# Mutations in a minibinder modelled against endoribonuclease YbeY

Target, YbeY from Chloroflexota (possibly a single domain of the protein): MSNINIHFDTNLTINFNSKDVPRYIPSIFKILNLDPSTQINILFVDNNKIAELNSEFRGILEPTDILSFSPDFSGTYYGTKKLKKLNNIEFPKHSNNNKILIGDLAISLEYIKKQSENKKIIFDNEIKKLIIHGILHLNGYDHENIKDEKKMTEKQNYILNQI

Starting binder, 86 residues: MRRRSEDASEEFLLFRIFRRIEFYVENNFSGDDERTRRYRRLFRELARAYKRYLRGEIDDKEIAKAMIELASKLRLKSLVKRLEKI

The site on the target spans a helix bearing K49, E52, L53 and E56, strands bearing H7, N41, L43, F69 and D104, and loops bearing F73, I89 and F91. The binder lays its first helix across this surface, with further contacts from helices 2 and 4. All structures and binding effects here are computed, so experiments might show otherwise.

Each candidate is compared with its parent, the best design up to that point. Mutations are always in the binder.

## Y24A and S78G

Binder Y24, in helix 1, rests against target F91 and P92, while S78, in helix 4, hydrogen-bonds to the backbone of target E90. With both mutated, the predicted verdict is weaker binding, and the parent stays.

A24 makes no lasting contact and G78 only grazes target I89 and E90. Binder R20 gains contacts, but I17 and L79 lose target I89, and R82 loses its hydrogen bond to target N87. A looser hold on this loop may be the cause, though neither mutation can be blamed individually.

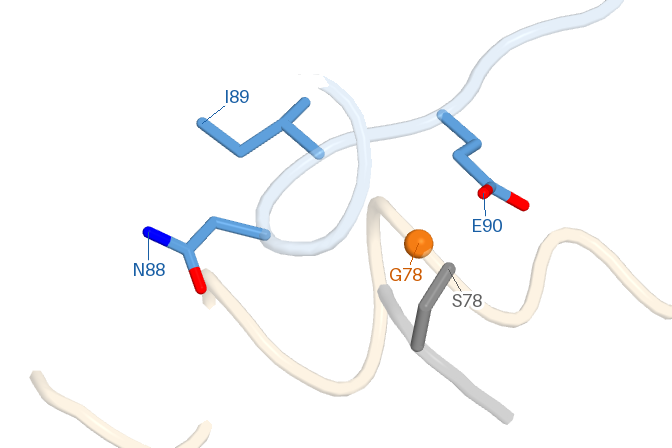
S78G near target N88, I89 and E90, with the old side chain gray, the new one orange and target residues blue. Throughout, dashed lines are the polar contacts of just the one model drawn; a bond that most other predictions lack is treated as absent in the text.

## R20T

Binder R20, in helix 1, lies against target F73 and F91. Once threonine takes its place, binding is expected to fall far below the parent's, and the candidate is dropped.

No reliable bound arrangement emerges. A short, branched side chain probably cannot span these aromatic rings as arginine does.

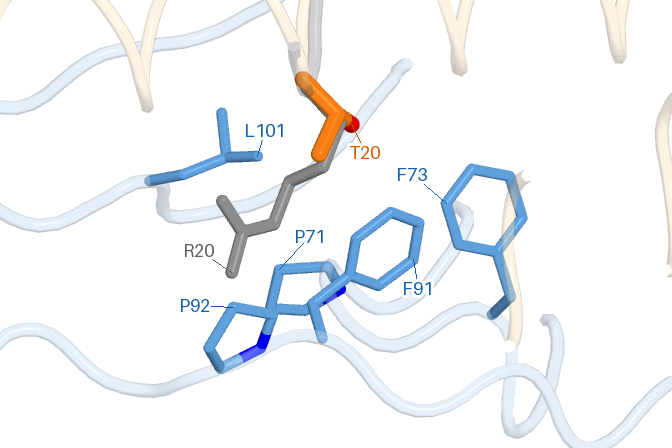
R20T with target P71, F73, F91, P92 and L101.

## R20F

The same arginine between target F73 and F91 now becomes phenylalanine. Predicted binding worsens sharply, so R20 remains.

The binder again cannot be placed with confidence. Bulk and hydrophobicity appear insufficient here, which suggests a need for arginine's flexible reach or charged tip.

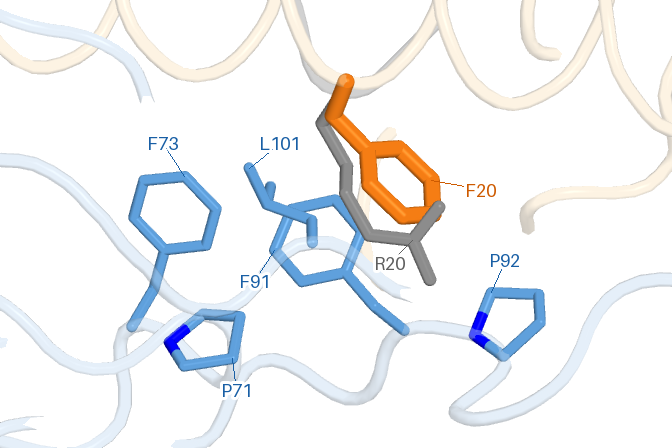
R20F with target P71, F73, F91, P92 and L101.

## Y24V

Valine replaces the binder tyrosine that covers target F91 and P92. Placed in the parent, Y24V shifts modelled binding very unfavorably and is discarded.

The complex is too uncertain to yield contacts. Losing the ring may not be the whole explanation, since the candidate containing Y24A suffers less. Valine's poorer fit to helices could add to the cost.

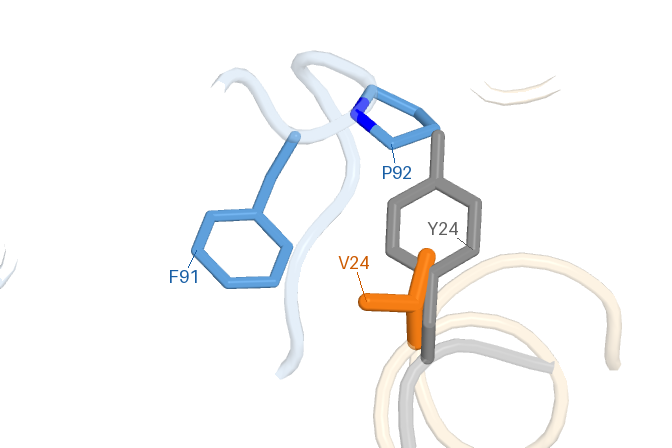
Y24V with target F91 and P92.

## L54M

Binder L54, in helix 2, touches target H7. Introducing methionine improves the predicted affinity, and this candidate becomes the parent.

M54 retains the H7 contact. Elsewhere, binder R20 now meets target P71 and L101 and hydrogen-bonds to the P71 backbone. The flexible methionine may let the binder settle more closely, although its own contacts do not explain the gain.

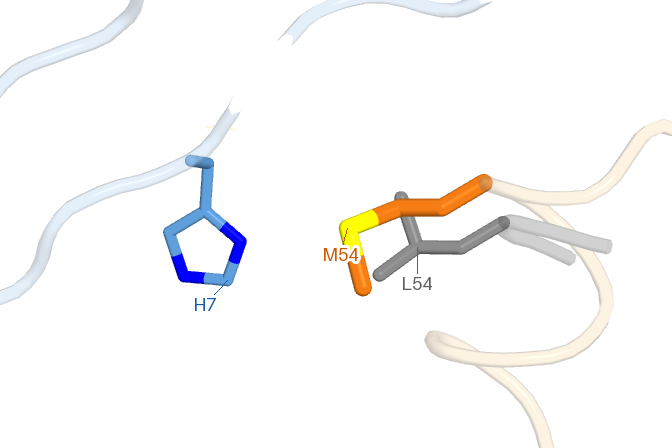
L54M with target H7.

## S78R

Binder S78 hydrogen-bonds to the backbone of target E90. Once arginine is introduced, the computed interaction weakens, and the parent stands.

R78 forms a salt bridge with E90, but the backbone bond disappears. Binder I17 also loses target I89, and binder E22 and F43 lose target M1. The new charge pair seems a poor exchange for the close fit that serine allows.

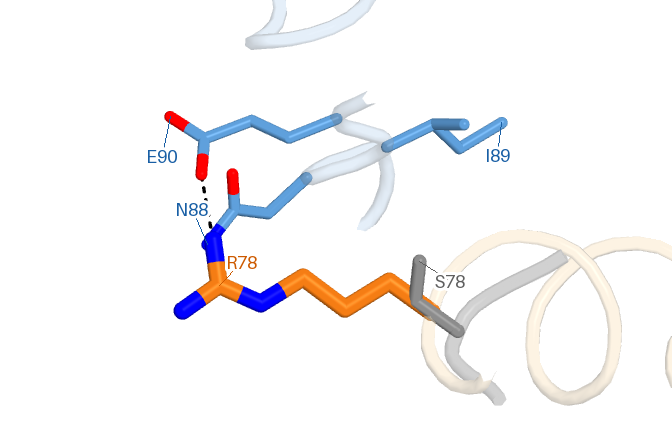
S78R with target N88, I89 and E90.

## F12M and R19F

In helix 1, binder F12 sits among target L43, L53, F69 and A106. Binder R19 lies along target N5, H7 and N41, hydrogen-bonding to H7. The prediction for the pair is improved binding, and both mutations enter the parent.

M12 keeps L53, F69 and A106 but releases L43. F19 covers the same residues as the arginine, trading the H7 bond for a backbone hydrogen bond to target Q39. Binder A8 gains target L53, while binder F43 loses target M1. Methionine may adapt well to the hydrophobic patch, and a flat ring may suit the strand surface, but their contributions cannot be separated.

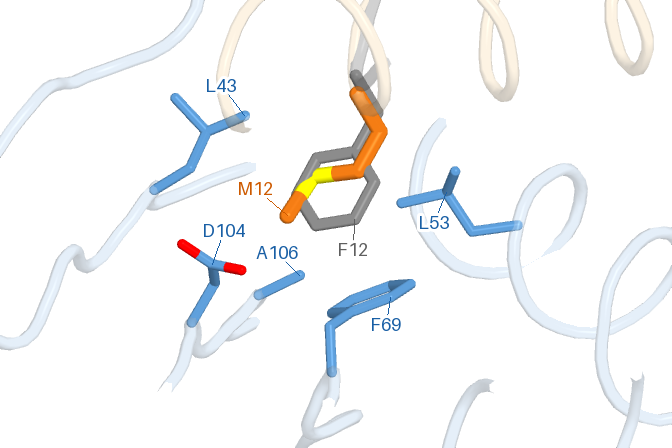
F12M with target L43, L53, F69, D104 and A106.

## L13V and R16F

Binder L13 contacts target F73 and N87. Further along helix 1, R16 lies against target F69 and F73, hydrogen-bonds to the S70 backbone and forms a salt bridge with D104. With both replaced, binding is expected to decrease greatly, and the candidate is set aside.

The binder shifts on the target. V13 meets target F57 instead, and F16 touches L43, F69, F73 and D104 without either polar bond. Binder A8 and S9 lose earlier contacts with the target helix, and binder D7 approaches the like-charged target E52. Leaving D104 beside a nonpolar ring is a plausible cost, though L13V may also contribute.

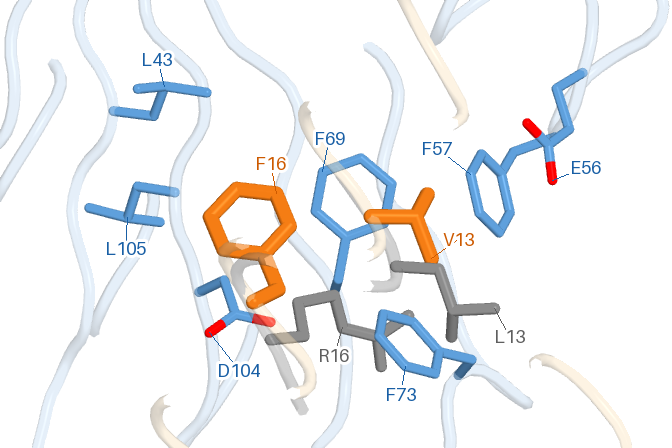
R16F and L13V with target L43, E56, F57, F69, F73 and D104.

## R20G

In the current parent, binder R20 contacts target P71, F73, F91 and L101, hydrogen-bonds to the S70 and P71 backbones, and pairs with D104. Modelled binding with glycine worsens markedly, and arginine is retained.

G20 merely brushes F91. Together with the threonine and phenylalanine results, this suggests that the position needs both length and a positively charged hydrogen-bond donor.

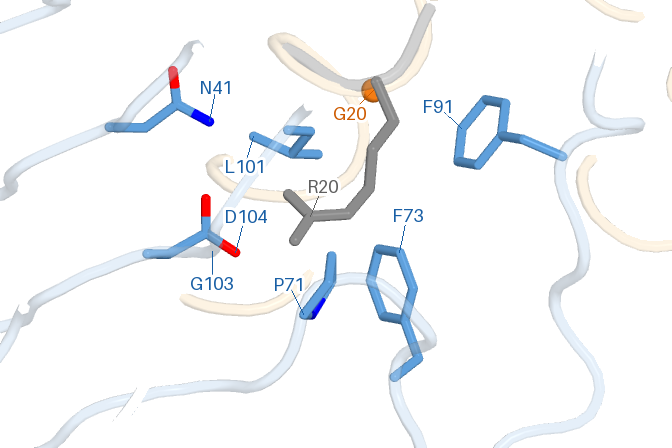
R20G with target P71, F73, F91, L101 and D104.

## R16I

Binder R16, which bonds to target S70 and D104 beside F69 and F73, is now mutated alone. In the parent, isoleucine moves predicted binding steeply downward and is not adopted.

I16 touches target L43, F69, F73 and D104 but makes neither polar bond. Binder A8 and S9 lose contacts with the target helix, and gains at M12 and R20 do not compensate. As with phenylalanine, hydrophobic contact appears unable to replace arginine's charge and hydrogen bonding.

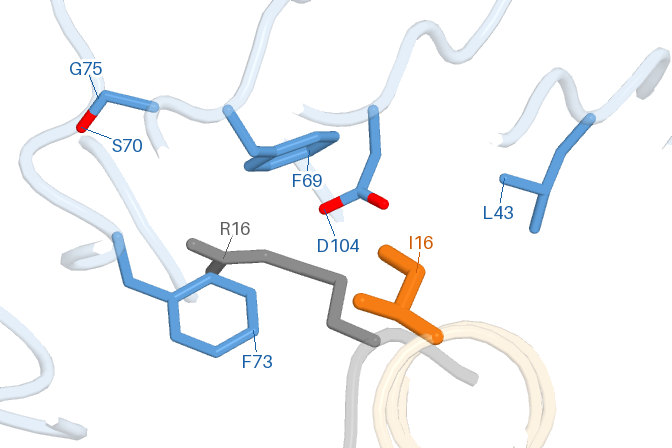
R16I with target L43, F69, S70, F73 and D104.

## E11G

Binder E11, in helix 1, forms a salt bridge with target K49 but also lies near the negatively charged target D9. With glycine introduced, computed affinity is essentially conserved, and the parent is unchanged.

G11 has no persistent contact. The glutamate's attraction to K49 and repulsion from D9 may roughly cancel.

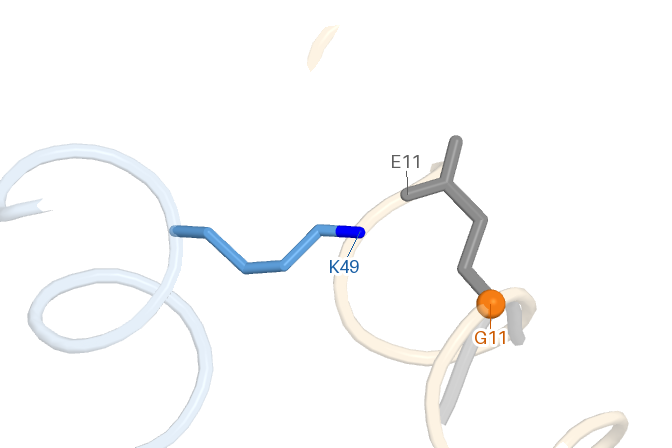
E11G with target K49.

## E11L

The same glutamate, between target K49 and D9, becomes leucine. Once this mutation is made, the predicted interaction strengthens, giving a new parent.

L11 nestles against target D9, L43 and K49. Binder R4 gains a salt bridge with D9 and a hydrogen bond to target T10, and the A8 backbone bonds to target E52. Since glycine removes the charge without benefit, the gain probably depends on leucine's added nonpolar contact.

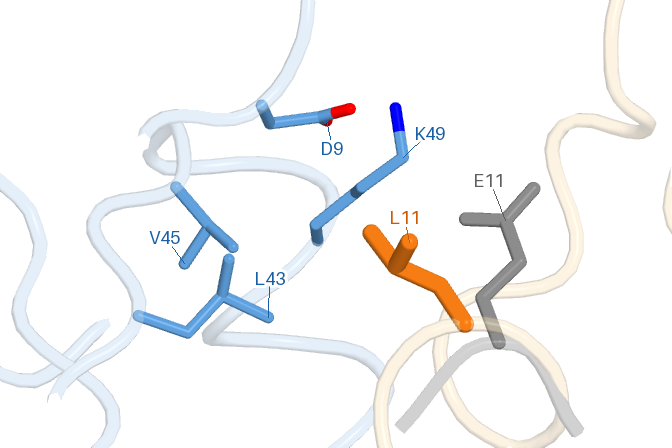
E11L with target D9, L43, V45 and K49.

## R82Q

Binder R82, in helix 4, hydrogen-bonds to target N87 and leans on I89. The modelled verdict for glutamine is steady binding, so the parent is kept.

Q82 touches both residues without the hydrogen bond, while binder R4 comes near the like-charged target K49. Neither the charge nor the bond at position 82 seems essential.

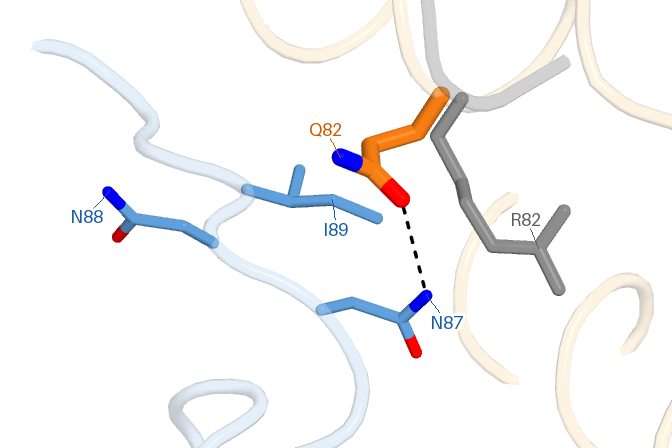
R82Q with target N87, N88 and I89.

## E22Y

Binder E22, in helix 1, only skims target M1, N5 and Q39. With tyrosine there, binding is expected to drop far below the parent's, and the candidate is rejected.

No dependable binding mode is found. The ring might crowd this edge of the interface, but the glutamate's sparse contacts do not account for so large an effect.

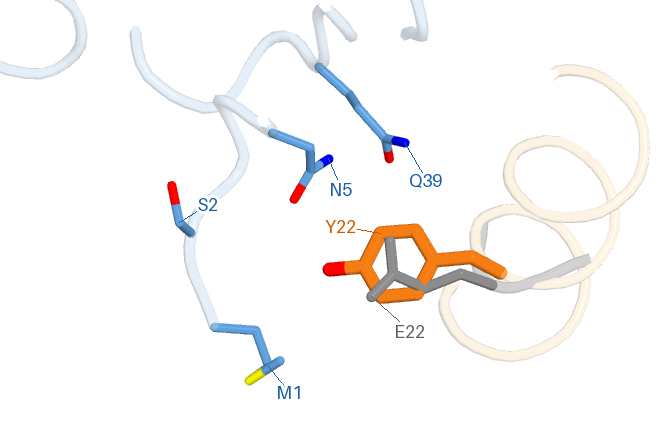
E22Y, laid onto the parent's pose, with target M1, S2, N5 and Q39.

## E6K

Binder E6, in the loop preceding helix 1, forms a salt bridge with target K49. Predicted binding with lysine holds, and the parent remains.

K6 makes only glancing contact with target K49 and E52. Binder R4 loses its salt bridge to target D9, and binder N27 loses target K99. These peripheral charge pairs probably contribute little, as is common where water competes for them.

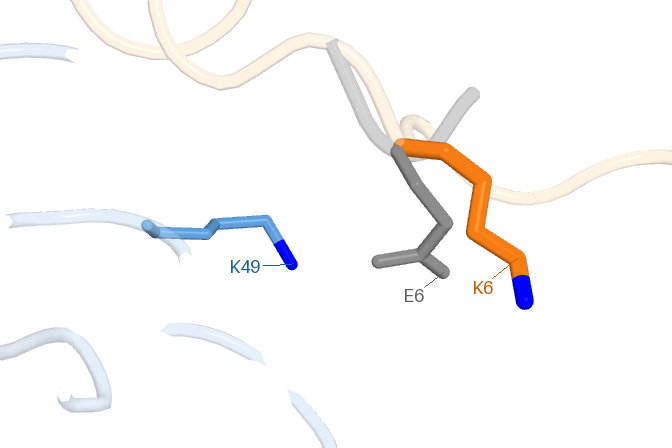
E6K with target K49.

## A8S and N28S

Binder A8 tucks against target K49, E52 and L53, with a backbone hydrogen bond to E52. At the other end of helix 1, N28 touches target H94. Placed in the parent, the two serines severely reduce computed binding and are not kept.

The binder changes position, neither serine maintains a contact, and binder N27 loses its hydrogen bond to target N97. A hydroxyl may suit the close fit at position 8 poorly, but the loss could arise at either end.

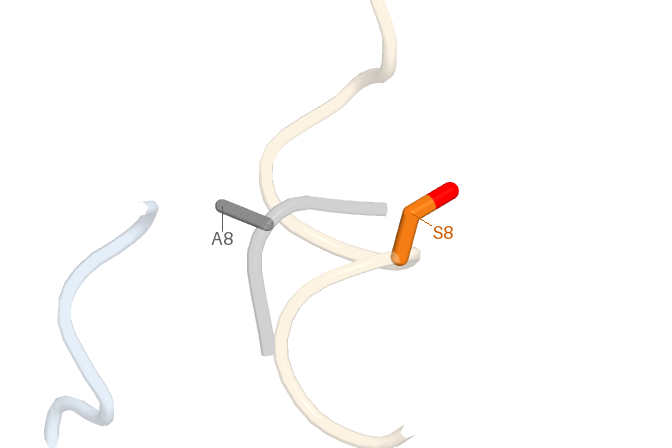
A8S, with the old binder laid onto the new pose and no target residue close enough to draw.

## R3Q

Binder R3, in the N-terminal loop, has no consistent contact with the target. Introducing glutamine leaves predicted affinity about the same, and the parent stands.

Q3 is equally detached, consistent with a position outside the interface.

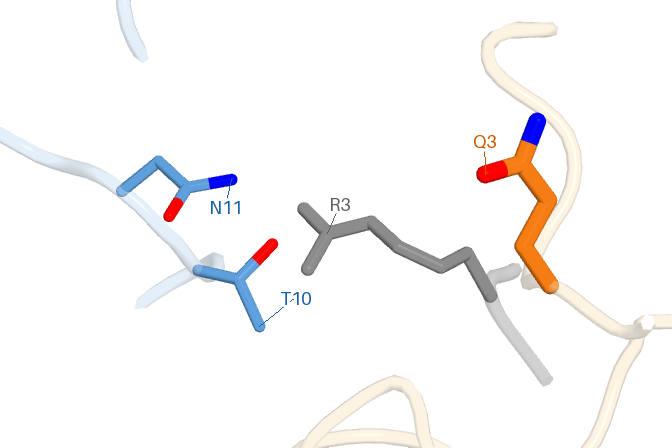
R3Q with target T10 and N11.

## S9T

Binder S9, in helix 1, lightly touches target L53 and E56. Once threonine is introduced, the modelled interaction persists at about the same strength, so serine stays.

T9 also brushes target F57, while binder N27 loses its hydrogen bond to target N97. The extra methyl group probably buries too little surface to matter.

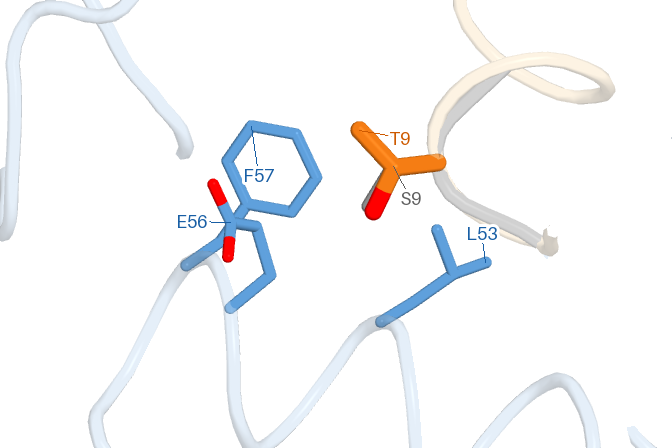
S9T with target L53, E56 and F57.

## The best design and what the target favors

The best design carries E11L, F12M, R19F and L54M. It is predicted to bind far better than the starting binder, with a confidently modelled interface.

Final binder: MRRRSEDASELMLLFRIFFRIEFYVENNFSGDDERTRRYRRLFRELARAYKRYMRGEIDDKEIAKAMIELASKLRLKSLVKRLEKI

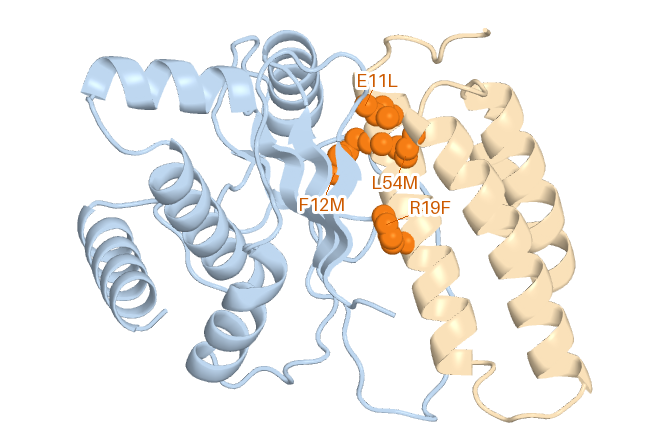
The whole final complex, with the target pale blue, the binder pale orange and side chains that differ from the start as orange spheres.

The predictions favor a long helix anchored by arginines at binder positions 16 and 20. Both lie against target F73, pair with D104 and hydrogen-bond to the backbone around S70, and every replacement tried is heavily penalized. Tyrosine at 24 is favored over target F91 and P92, and serine at 78 beside the E90 backbone.

Nonpolar side chains are preferred around these anchors: leucine at 11 near target L43, methionine at 54 against H7, and, tested only together, methionine at 12 in the L53 and F69 patch with phenylalanine at 19 over the strands. Binder F15, I17, I21, F23, L76 and L79 supply further hydrophobic contact, though none is tested by mutation.

Positions 3, 6, 9 and 82 tolerate the changes tried, but sparse contact does not guarantee tolerance. The predictions argue against tyrosine at 22, serines at 8 and 28 together, and trading the backbone hydrogen bond at 78 for a salt bridge.